# Shaping a minibinder against an elongation factor G-binding protein

The target is a Bdellovibrionales protein containing the C-terminal treble-clef zinc-finger domain of elongation factor G-binding proteins; the sequence shown may be just one domain. Its site spans a glutamate-rich helix, adjoining loops and nearby strands. All structures and binding outcomes here are computed, not measured.

Target sequence: MIKSHSNNFQSEHSFSISSEDELVQAFRLRDQKKLVVPGNLKFPMNIRSYFTWKEPSGVYTYLVMKMPNWDLPKGVAFKRTASSGEPTGGLCNWCHAYGSSEEIGLLSVAMSANVSNSYFLCQDLRCIEKIEEAAMLAGKDPEKNITELYYKMSKLFENISNYRPD

Starting minibinder, 77 residues: MERERELEEAIEVLAREIIRRNPSASPALFRYPAREFIFDARNGTPDNRRRLRRFERYLRAGMRPEAFEELLRLARQ

Here is the predicted structure of the unmutated complex.
Amino acid sequence: MIKSHSNNFQSEHSFSISSEDELVQAFRLRDQKKLVVPGNLKFPMNIRSYFTWKEPSGVYTYLVMKMPNWDLPKGVAFKRTASSGEPTGGLCNWCHAYGSSEEIGLLSVAMSANVSNSYFLCQDLRCIEKIEEAAMLAGKDPEKNITELYYKMSKLFENISNYRPD
Amino acid sequence: MERERELEEAIEVLAREIIRRNPSASPALFRYPAREFIFDARNGTPDNRRRLRRFERYLRAGMRPEAFEELLRLARQ
């Protein structure tokens, strides 16, 4: 007995971006002002999970994703939080990967001109790769952990959408 | 469509081949990287190449050479 199980893993989050303008428009206007698009992108881009990149300066890292119930993909800019202290490593709040302060750290998302929310995450935002690698080493299916990752990422976009400055 | 249905059937056949050869292997673990390998091979983004190579190594370690060559043929369609 064969079931169509593959469509429940990655195809639900797959999307295409047809142009650089479409990529830019996935981001909020506040993020667009600082956005640096990678050079040499080829369109259409067919993305099966989510797409991330770090700008050349290393200050901003960008993420674009699509949940099945969204009409369009959404992007967000993360700013690396500069720290004068000596932070220790830790566990990523999304994927629970453990790493040094260069690998796991505080990334912030601007909510308004004066308010930012911080998240302790893989600095490269490649959480899905960490989940895949851990599952392969353990001989287990990564599906549940990937689903949980998407849920946590979607909650960030929900928080952005529901933000009410007072 | 018919192309996507044929791909799913081919992946299922390859997964059963792996199970017969390596009875402790999880079919879900094989099915996931096979789909990702095929998708990455057919589609280009900067991130796909690193994931493609990682999945390729994993699949080659789990398959007979002939089965992996068939997977490569499917990826080029």

The binder starts with helices 2 and 3 against the site. Every mutation is in the binder, and each candidate is made from, and compared with, the best design so far.

## Helix 3 and the binder's periphery

Problem: What follows from changing arginine 54 to histidine and phenylalanine 55 to asparagine?

Solution: Computed binding goes down, and the starting design stays. Binder Arg54 forms salt bridges with target Glu129 and Glu133, while binder Phe55 rests against target Glu132 and Met136. The candidate has no reliable pose, but losing positive charge, aromatic surface or both could explain the decline.

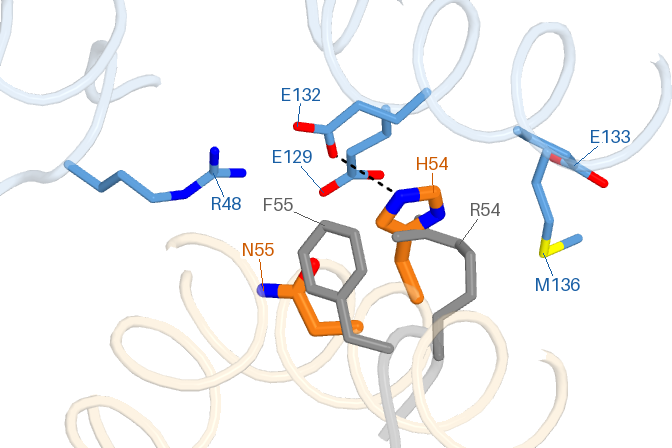
Arginine 54 to histidine and phenylalanine 55 to asparagine, with old side chains gray, new ones orange, and target residues including Glu129, Glu133 and Met136 blue. These views use one predicted model apiece and draw its polar contacts as dashes; the text counts only contacts that most of the models share.

Problem: How does the design fare with glutamate 4 to glutamine and alanine 25 to asparagine?

Solution: It outperforms the start in silico, and both mutations are kept. In binder helix 1, Gln4 touches target Phe9 and Gln10, where glutamate had no lasting contact. Binder loop position 25 has no steady partner before or after. A neutral amide may settle against the target more easily than a charge, though neither mutation is tested alone.

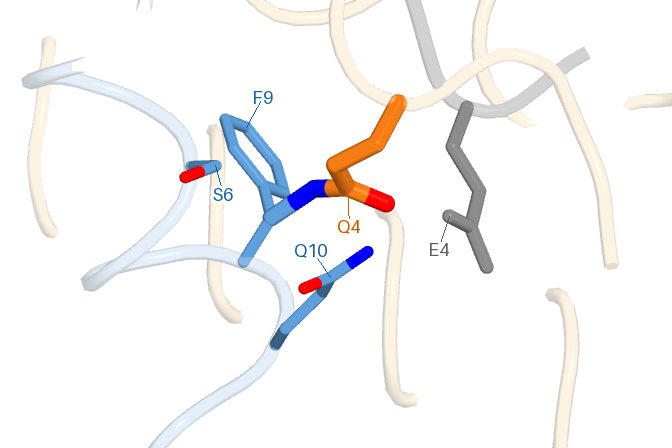
Glutamate 4 to glutamine, with target Ser6, Phe9 and Gln10.

## Helix 2 and its flanking loops

Problem: What is the effect of proline 33 to valine?

Solution: Computed binding goes up sharply, and valine is carried forward. Binder Pro33 only grazes target Met136, whereas Val33 packs against it. Binder Leu29, a turn away in helix 2, also gains contact with target Ala135, Met136 and Pro142, although some contacts elsewhere fade. Valine restores a backbone hydrogen-bond donor, which may steady the helix and seat this hydrophobic patch.

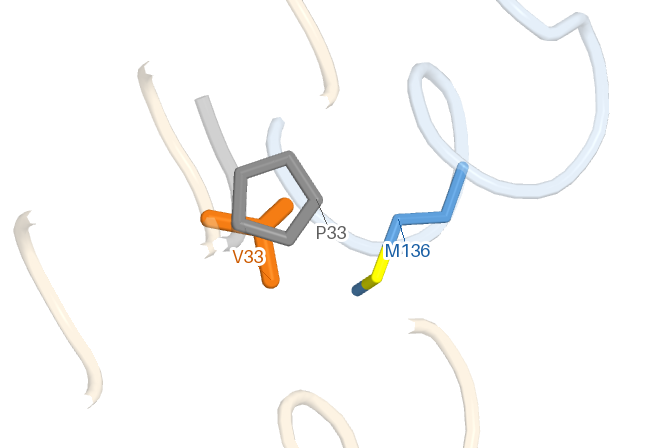
Proline 33 to valine, with target Met136.

Problem: What comes of combining arginine 35 to asparagine, arginine 42 to proline and proline 46 to glutamine?

Solution: The candidate underperforms badly in silico and is dropped. Beforehand, binder Arg35 touches target Phe9, binder Pro46 touches target Leu41, and binder Arg42 has no steady partner. Afterward, no dependable pose emerges. Proline may disrupt helix 2, but the other mutations could also be responsible.

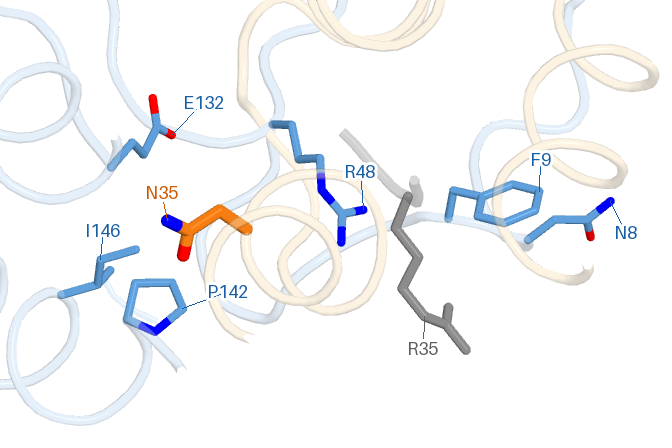
Arginine 35 to asparagine, overlaid on the earlier design's pose, with target residues including Asn8 and Phe9.

Problem: Where does pairing serine 26 to proline with tyrosine 58 to phenylalanine lead?

Solution: Computed binding goes down, so neither is kept. Binder Ser26, in a loop, makes a backbone hydrogen bond to target Gly139. Proline lies against target Gly139 and Lys140 but loses that bond, plausibly because it has no amide hydrogen. Either ring at binder position 58 contacts target Met136, making the loop the likelier, though unproven, cause.

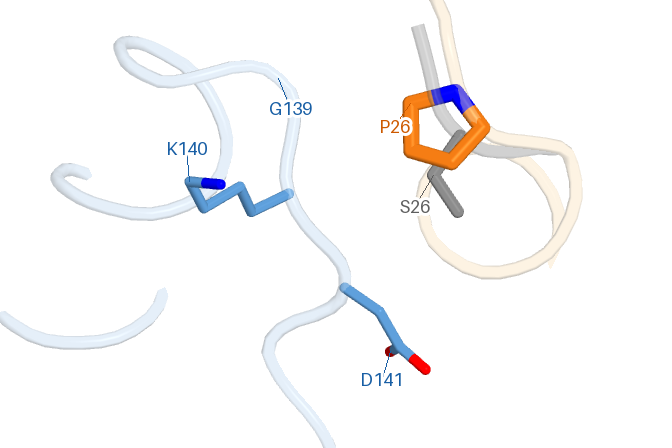
Serine 26 to proline, with target Gly139, Lys140 and Asp141.

## Along the target's helix and strands

Problem: How do leucine 29 to histidine and tyrosine 58 to methionine affect the design?

Solution: Computed binding falls steeply, and both are discarded. Binder Leu29 nestles among target Ala135, Met136, Gly139, Lys140 and Pro142, and binder Tyr58 also covers that methionine. The candidate cannot be placed with confidence. Polar histidine may suit this largely nonpolar patch poorly, and losing the tyrosine ring may add to the cost.

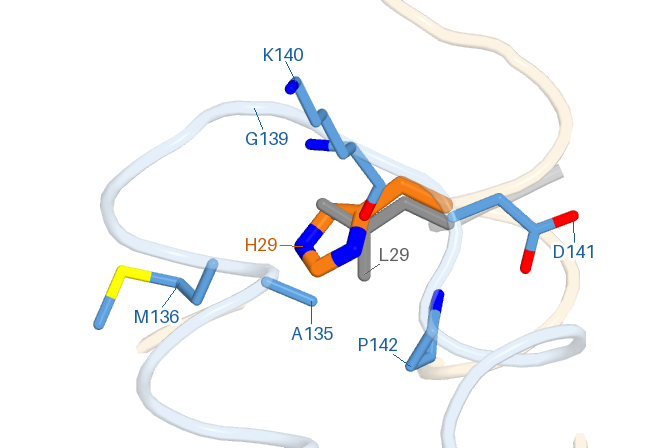
Leucine 29 to histidine, with target residues including Ala135, Met136 and Pro142.

Problem: What happens with arginine 51 to serine and arginine 54 to valine?

Solution: This pair underperforms by a wide margin in silico and is set aside. Between them, the two helix 3 arginines form salt bridges with target Glu129, Glu132 and Glu133. After mutation the pose shifts, binder Ser51 merely brushes target Arg48, and binder Val54 scarcely reaches target Met136. Short, uncharged side chains probably leave the acidic helix without enough partners.

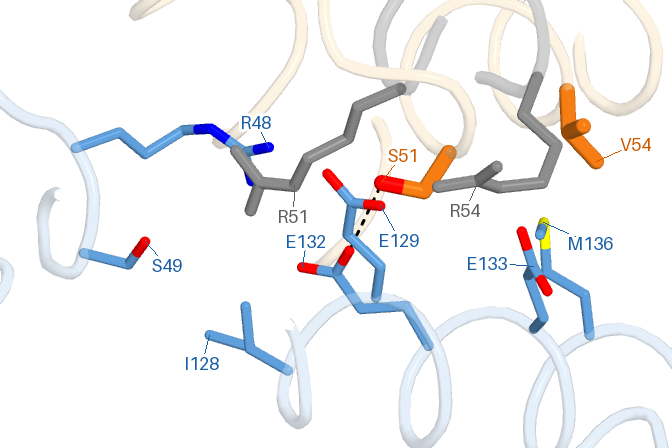
Arginine 51 to serine and arginine 54 to valine, with target residues including Arg48, Glu129, Glu132 and Glu133.

Problem: How does a candidate with leucine 29 to tyrosine and arginine 54 to alanine compare?

Solution: Its computed binding is far lower, so the best design so far stands. No trustworthy pose shows what the new residues do. Tyrosine may be too bulky for the leucine's niche beside target Met136, while alanine cannot replace the arginine's salt bridges to target Glu129 and Glu133.

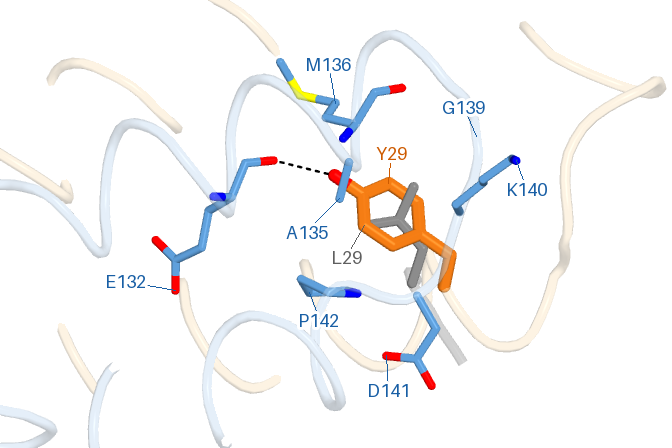
Leucine 29 to tyrosine, with target residues including Ala135, Met136 and Pro142.

Problem: What results from tyrosine 32 to isoleucine, aspartate 47 to tyrosine and arginine 50 to valine?

Solution: The trio greatly underperforms in silico and is not retained. Binder Tyr32 hydrogen-bonds to target Glu132 and lies against target Pro142 and Ile146. Binder Asp47 and Arg50 pair with target Arg126 and Glu129, respectively. The candidate has no reliable pose, perhaps because none of the replacements can reproduce these polar links.

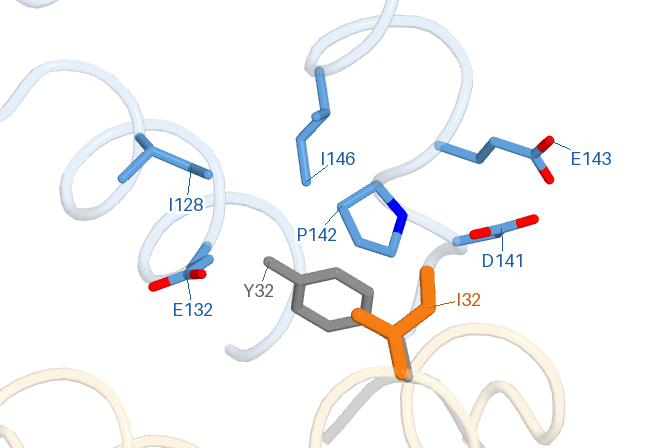
Tyrosine 32 to isoleucine, overlaid on the earlier design's pose, with target residues including Glu132, Pro142 and Ile146.

Problem: What do leucine 29 to serine, phenylalanine 39 to leucine and arginine 50 to methionine do together?

Solution: They send computed binding far down and are left behind. Binder Phe39 ordinarily rests on target Phe9, Asn46, Ile47 and Arg48. With no convincing new pose, the cause is uncertain: smaller side chains may weaken packing there and around target Met136, and methionine gives up the salt bridge to target Glu129.

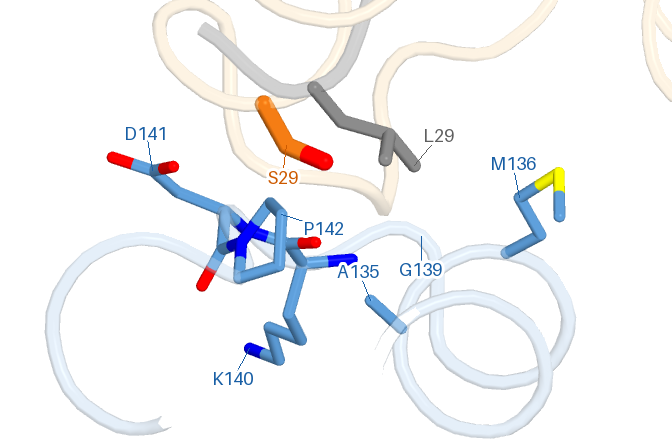
Leucine 29 to serine, overlaid on the earlier design's pose, with target residues including Met136, Lys140 and Pro142.

Problem: How does the design respond to tyrosine 32 to glutamine, glutamate 36 to arginine and phenylalanine 39 to tyrosine?

Solution: It underperforms severely in silico, and all three are dropped. Binder Glu36 forms a salt bridge with target Arg48, so arginine could turn attraction into repulsion. Both aromatic contacts of helix 2 change as well. No clear pose results, and the effects cannot be separated.

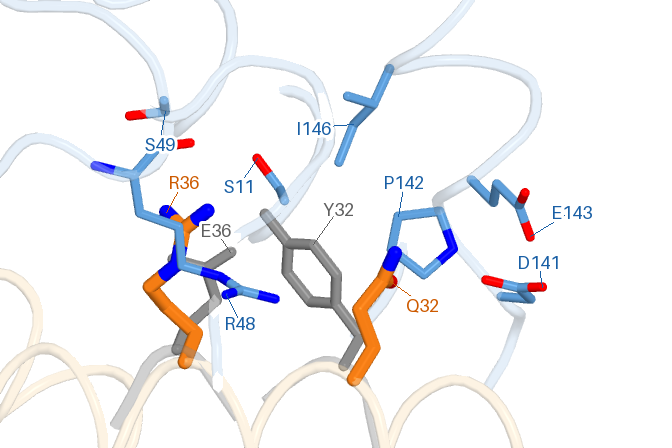
Tyrosine 32 to glutamine and glutamate 36 to arginine, overlaid on the earlier design's pose, with target residues including Arg48, Pro142 and Ile146.

## Between target Arg48 and Glu129

Problem: What does arginine 51 to aspartate do?

Solution: Computed binding goes down sharply, and the candidate is rejected. Binder Arg51 touches target Glu129 and forms a salt bridge with target Glu132. Aspartate instead puts a negative charge near target Glu129, a likely source of repulsion. Binder Arg54 picks up the bridge to target Glu132, but binder Phe55 loses contact with target Met136.

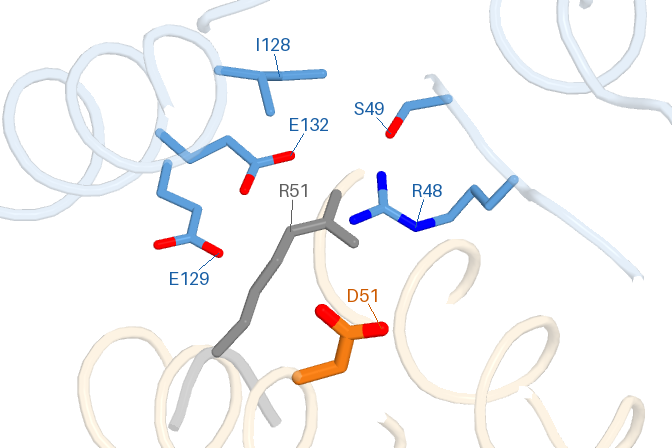
Arginine 51 to aspartate, with target residues including Arg48, Glu129 and Glu132.

Problem: What if arginine 51 to aspartate comes with methionine 1 to serine and glycine 62 to leucine?

Solution: This candidate outperforms the best design so far in silico, and all three mutations are kept. Binder Asp51 remains near target Glu129 but now forms a salt bridge with target Arg48, as does binder Asp40. Binder Arg54 loses its bridge to target Glu129.

Binder positions 1 and 62 have no lasting target contact before or after, yet one or both mutations reverse the outcome. Leucine may stabilize helix 3 relative to flexible glycine, though the contacts do not establish this.

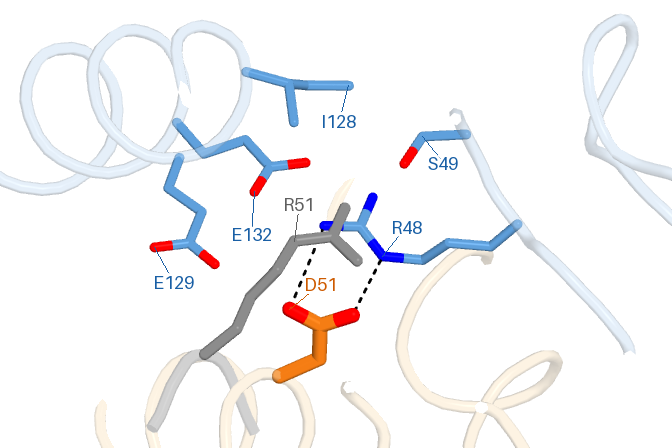
Arginine 51 to aspartate in the three-mutation candidate, with target residues including Arg48, Glu129 and Glu132.

## Around target Phe9 and across the interface

Problem: What is the outcome of arginine 35 to glutamine?

Solution: Computed binding goes down, so arginine stays. Both residues touch target Phe9 from helix 2, but only arginine makes a backbone hydrogen bond with target Gln10. Losing that bond with the shorter side chain may account for the decline.

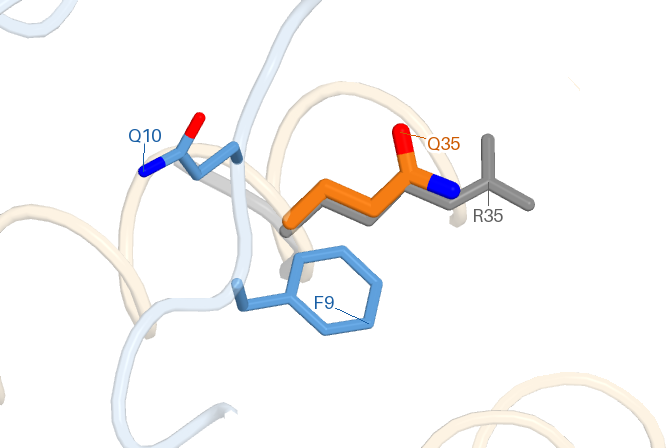
Arginine 35 to glutamine, with target Phe9 and Gln10.

Problem: How do isoleucine 11 to leucine, leucine 29 to isoleucine and arginine 50 to glycine fare?

Solution: They underperform heavily in silico and are discarded. Binder position 11 still touches target Phe9, and position 29 keeps the same partners. Binder Gly50, however, loses the salt bridge to target Glu129, and the bridges from binder Asp40 and Asp47 to target Arg48 and Arg126 vanish too. Glycine, which may also loosen helix 3, is the leading suspect, though it is not tested alone.

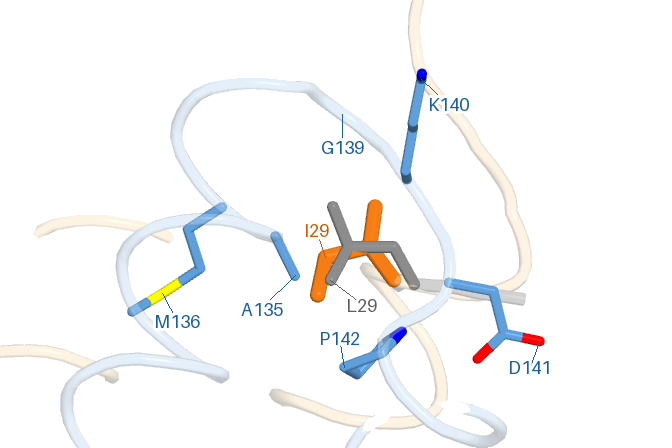
Leucine 29 to isoleucine, with target residues including Ala135, Met136 and Pro142.

Problem: What follows from leucine 7 to threonine and aspartate 40 to alanine?

Solution: Computed binding goes up, and both are kept. Binder position 7 gives up contact with target Phe9, and position 40 loses its salt bridge to target Arg48. Elsewhere, binder Asn43 gains a backbone hydrogen bond with target Asn46, while binder Pro46 and Asp51 settle against target Ile47 and Arg48, respectively. A closer fit along the strand may outweigh the losses, but neither mutation can take sole credit.

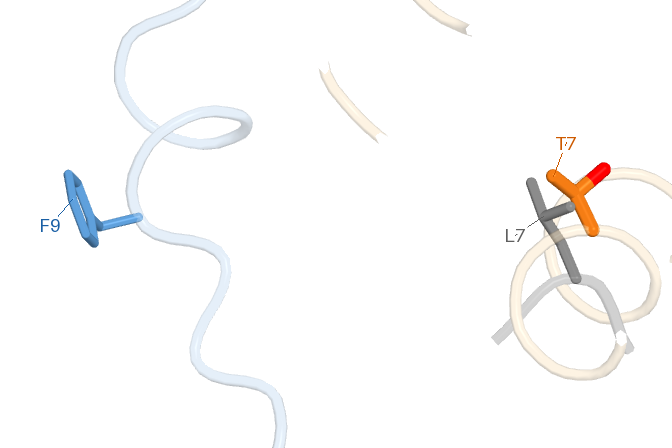
Leucine 7 to threonine, with target Phe9.

## The whole interface

This last candidate is the best overall and far outperforms the start in silico. It carries methionine 1 to serine, glutamate 4 to glutamine, leucine 7 to threonine, alanine 25 to asparagine, proline 33 to valine, aspartate 40 to alanine, arginine 51 to aspartate and glycine 62 to leucine.

Final sequence: SERQRETEEAIEVLAREIIRRNPSNSPALFRYVAREFIFAARNGTPDNRRDLRRFERYLRALMRPEAFEELLRLARQ

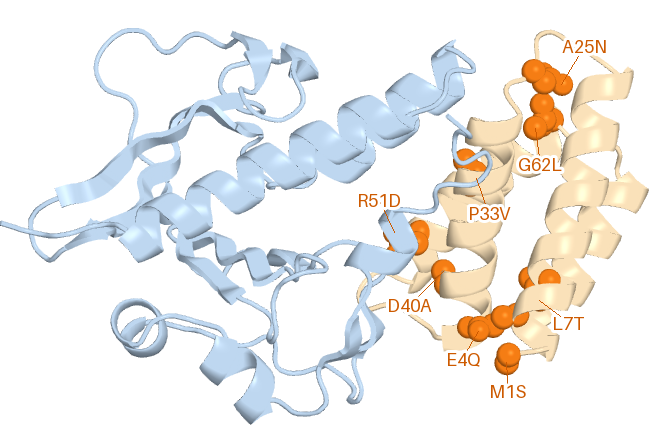
The final complex, with the target pale blue, the binder pale orange and side chains that differ from the start as orange spheres.

The predictions favor hydrophobic cover around target Met136, supplied by binder Leu29, Val33, Phe55 and Tyr58. Valine has the clearest support, since it improves the design alone. The favored helix 2 also keeps Tyr32, whose ring packs against the target and whose hydroxyl can bond to target Glu132, along with aromatic Phe39 and polar Asn43 beside the target's strand. At binder position 35, arginine is preferred to glutamine.

The favored charges follow the target's own pattern. Binder Arg50, Arg54 and Arg57 face the glutamates of the target's helix, while binder Glu36 and Asp47 meet target Arg48 and Arg126. Aspartate at binder position 51 is favored only in a setting where it pairs with target Arg48.

The predictions argue against polar or bulky residues at binder position 29, removing the positive charges at 50 and 54, reversing the charge at 36, and placing proline within helix 2 or at loop position 26. Most of these cautions come from combined mutations, so each residue's share remains uncertain.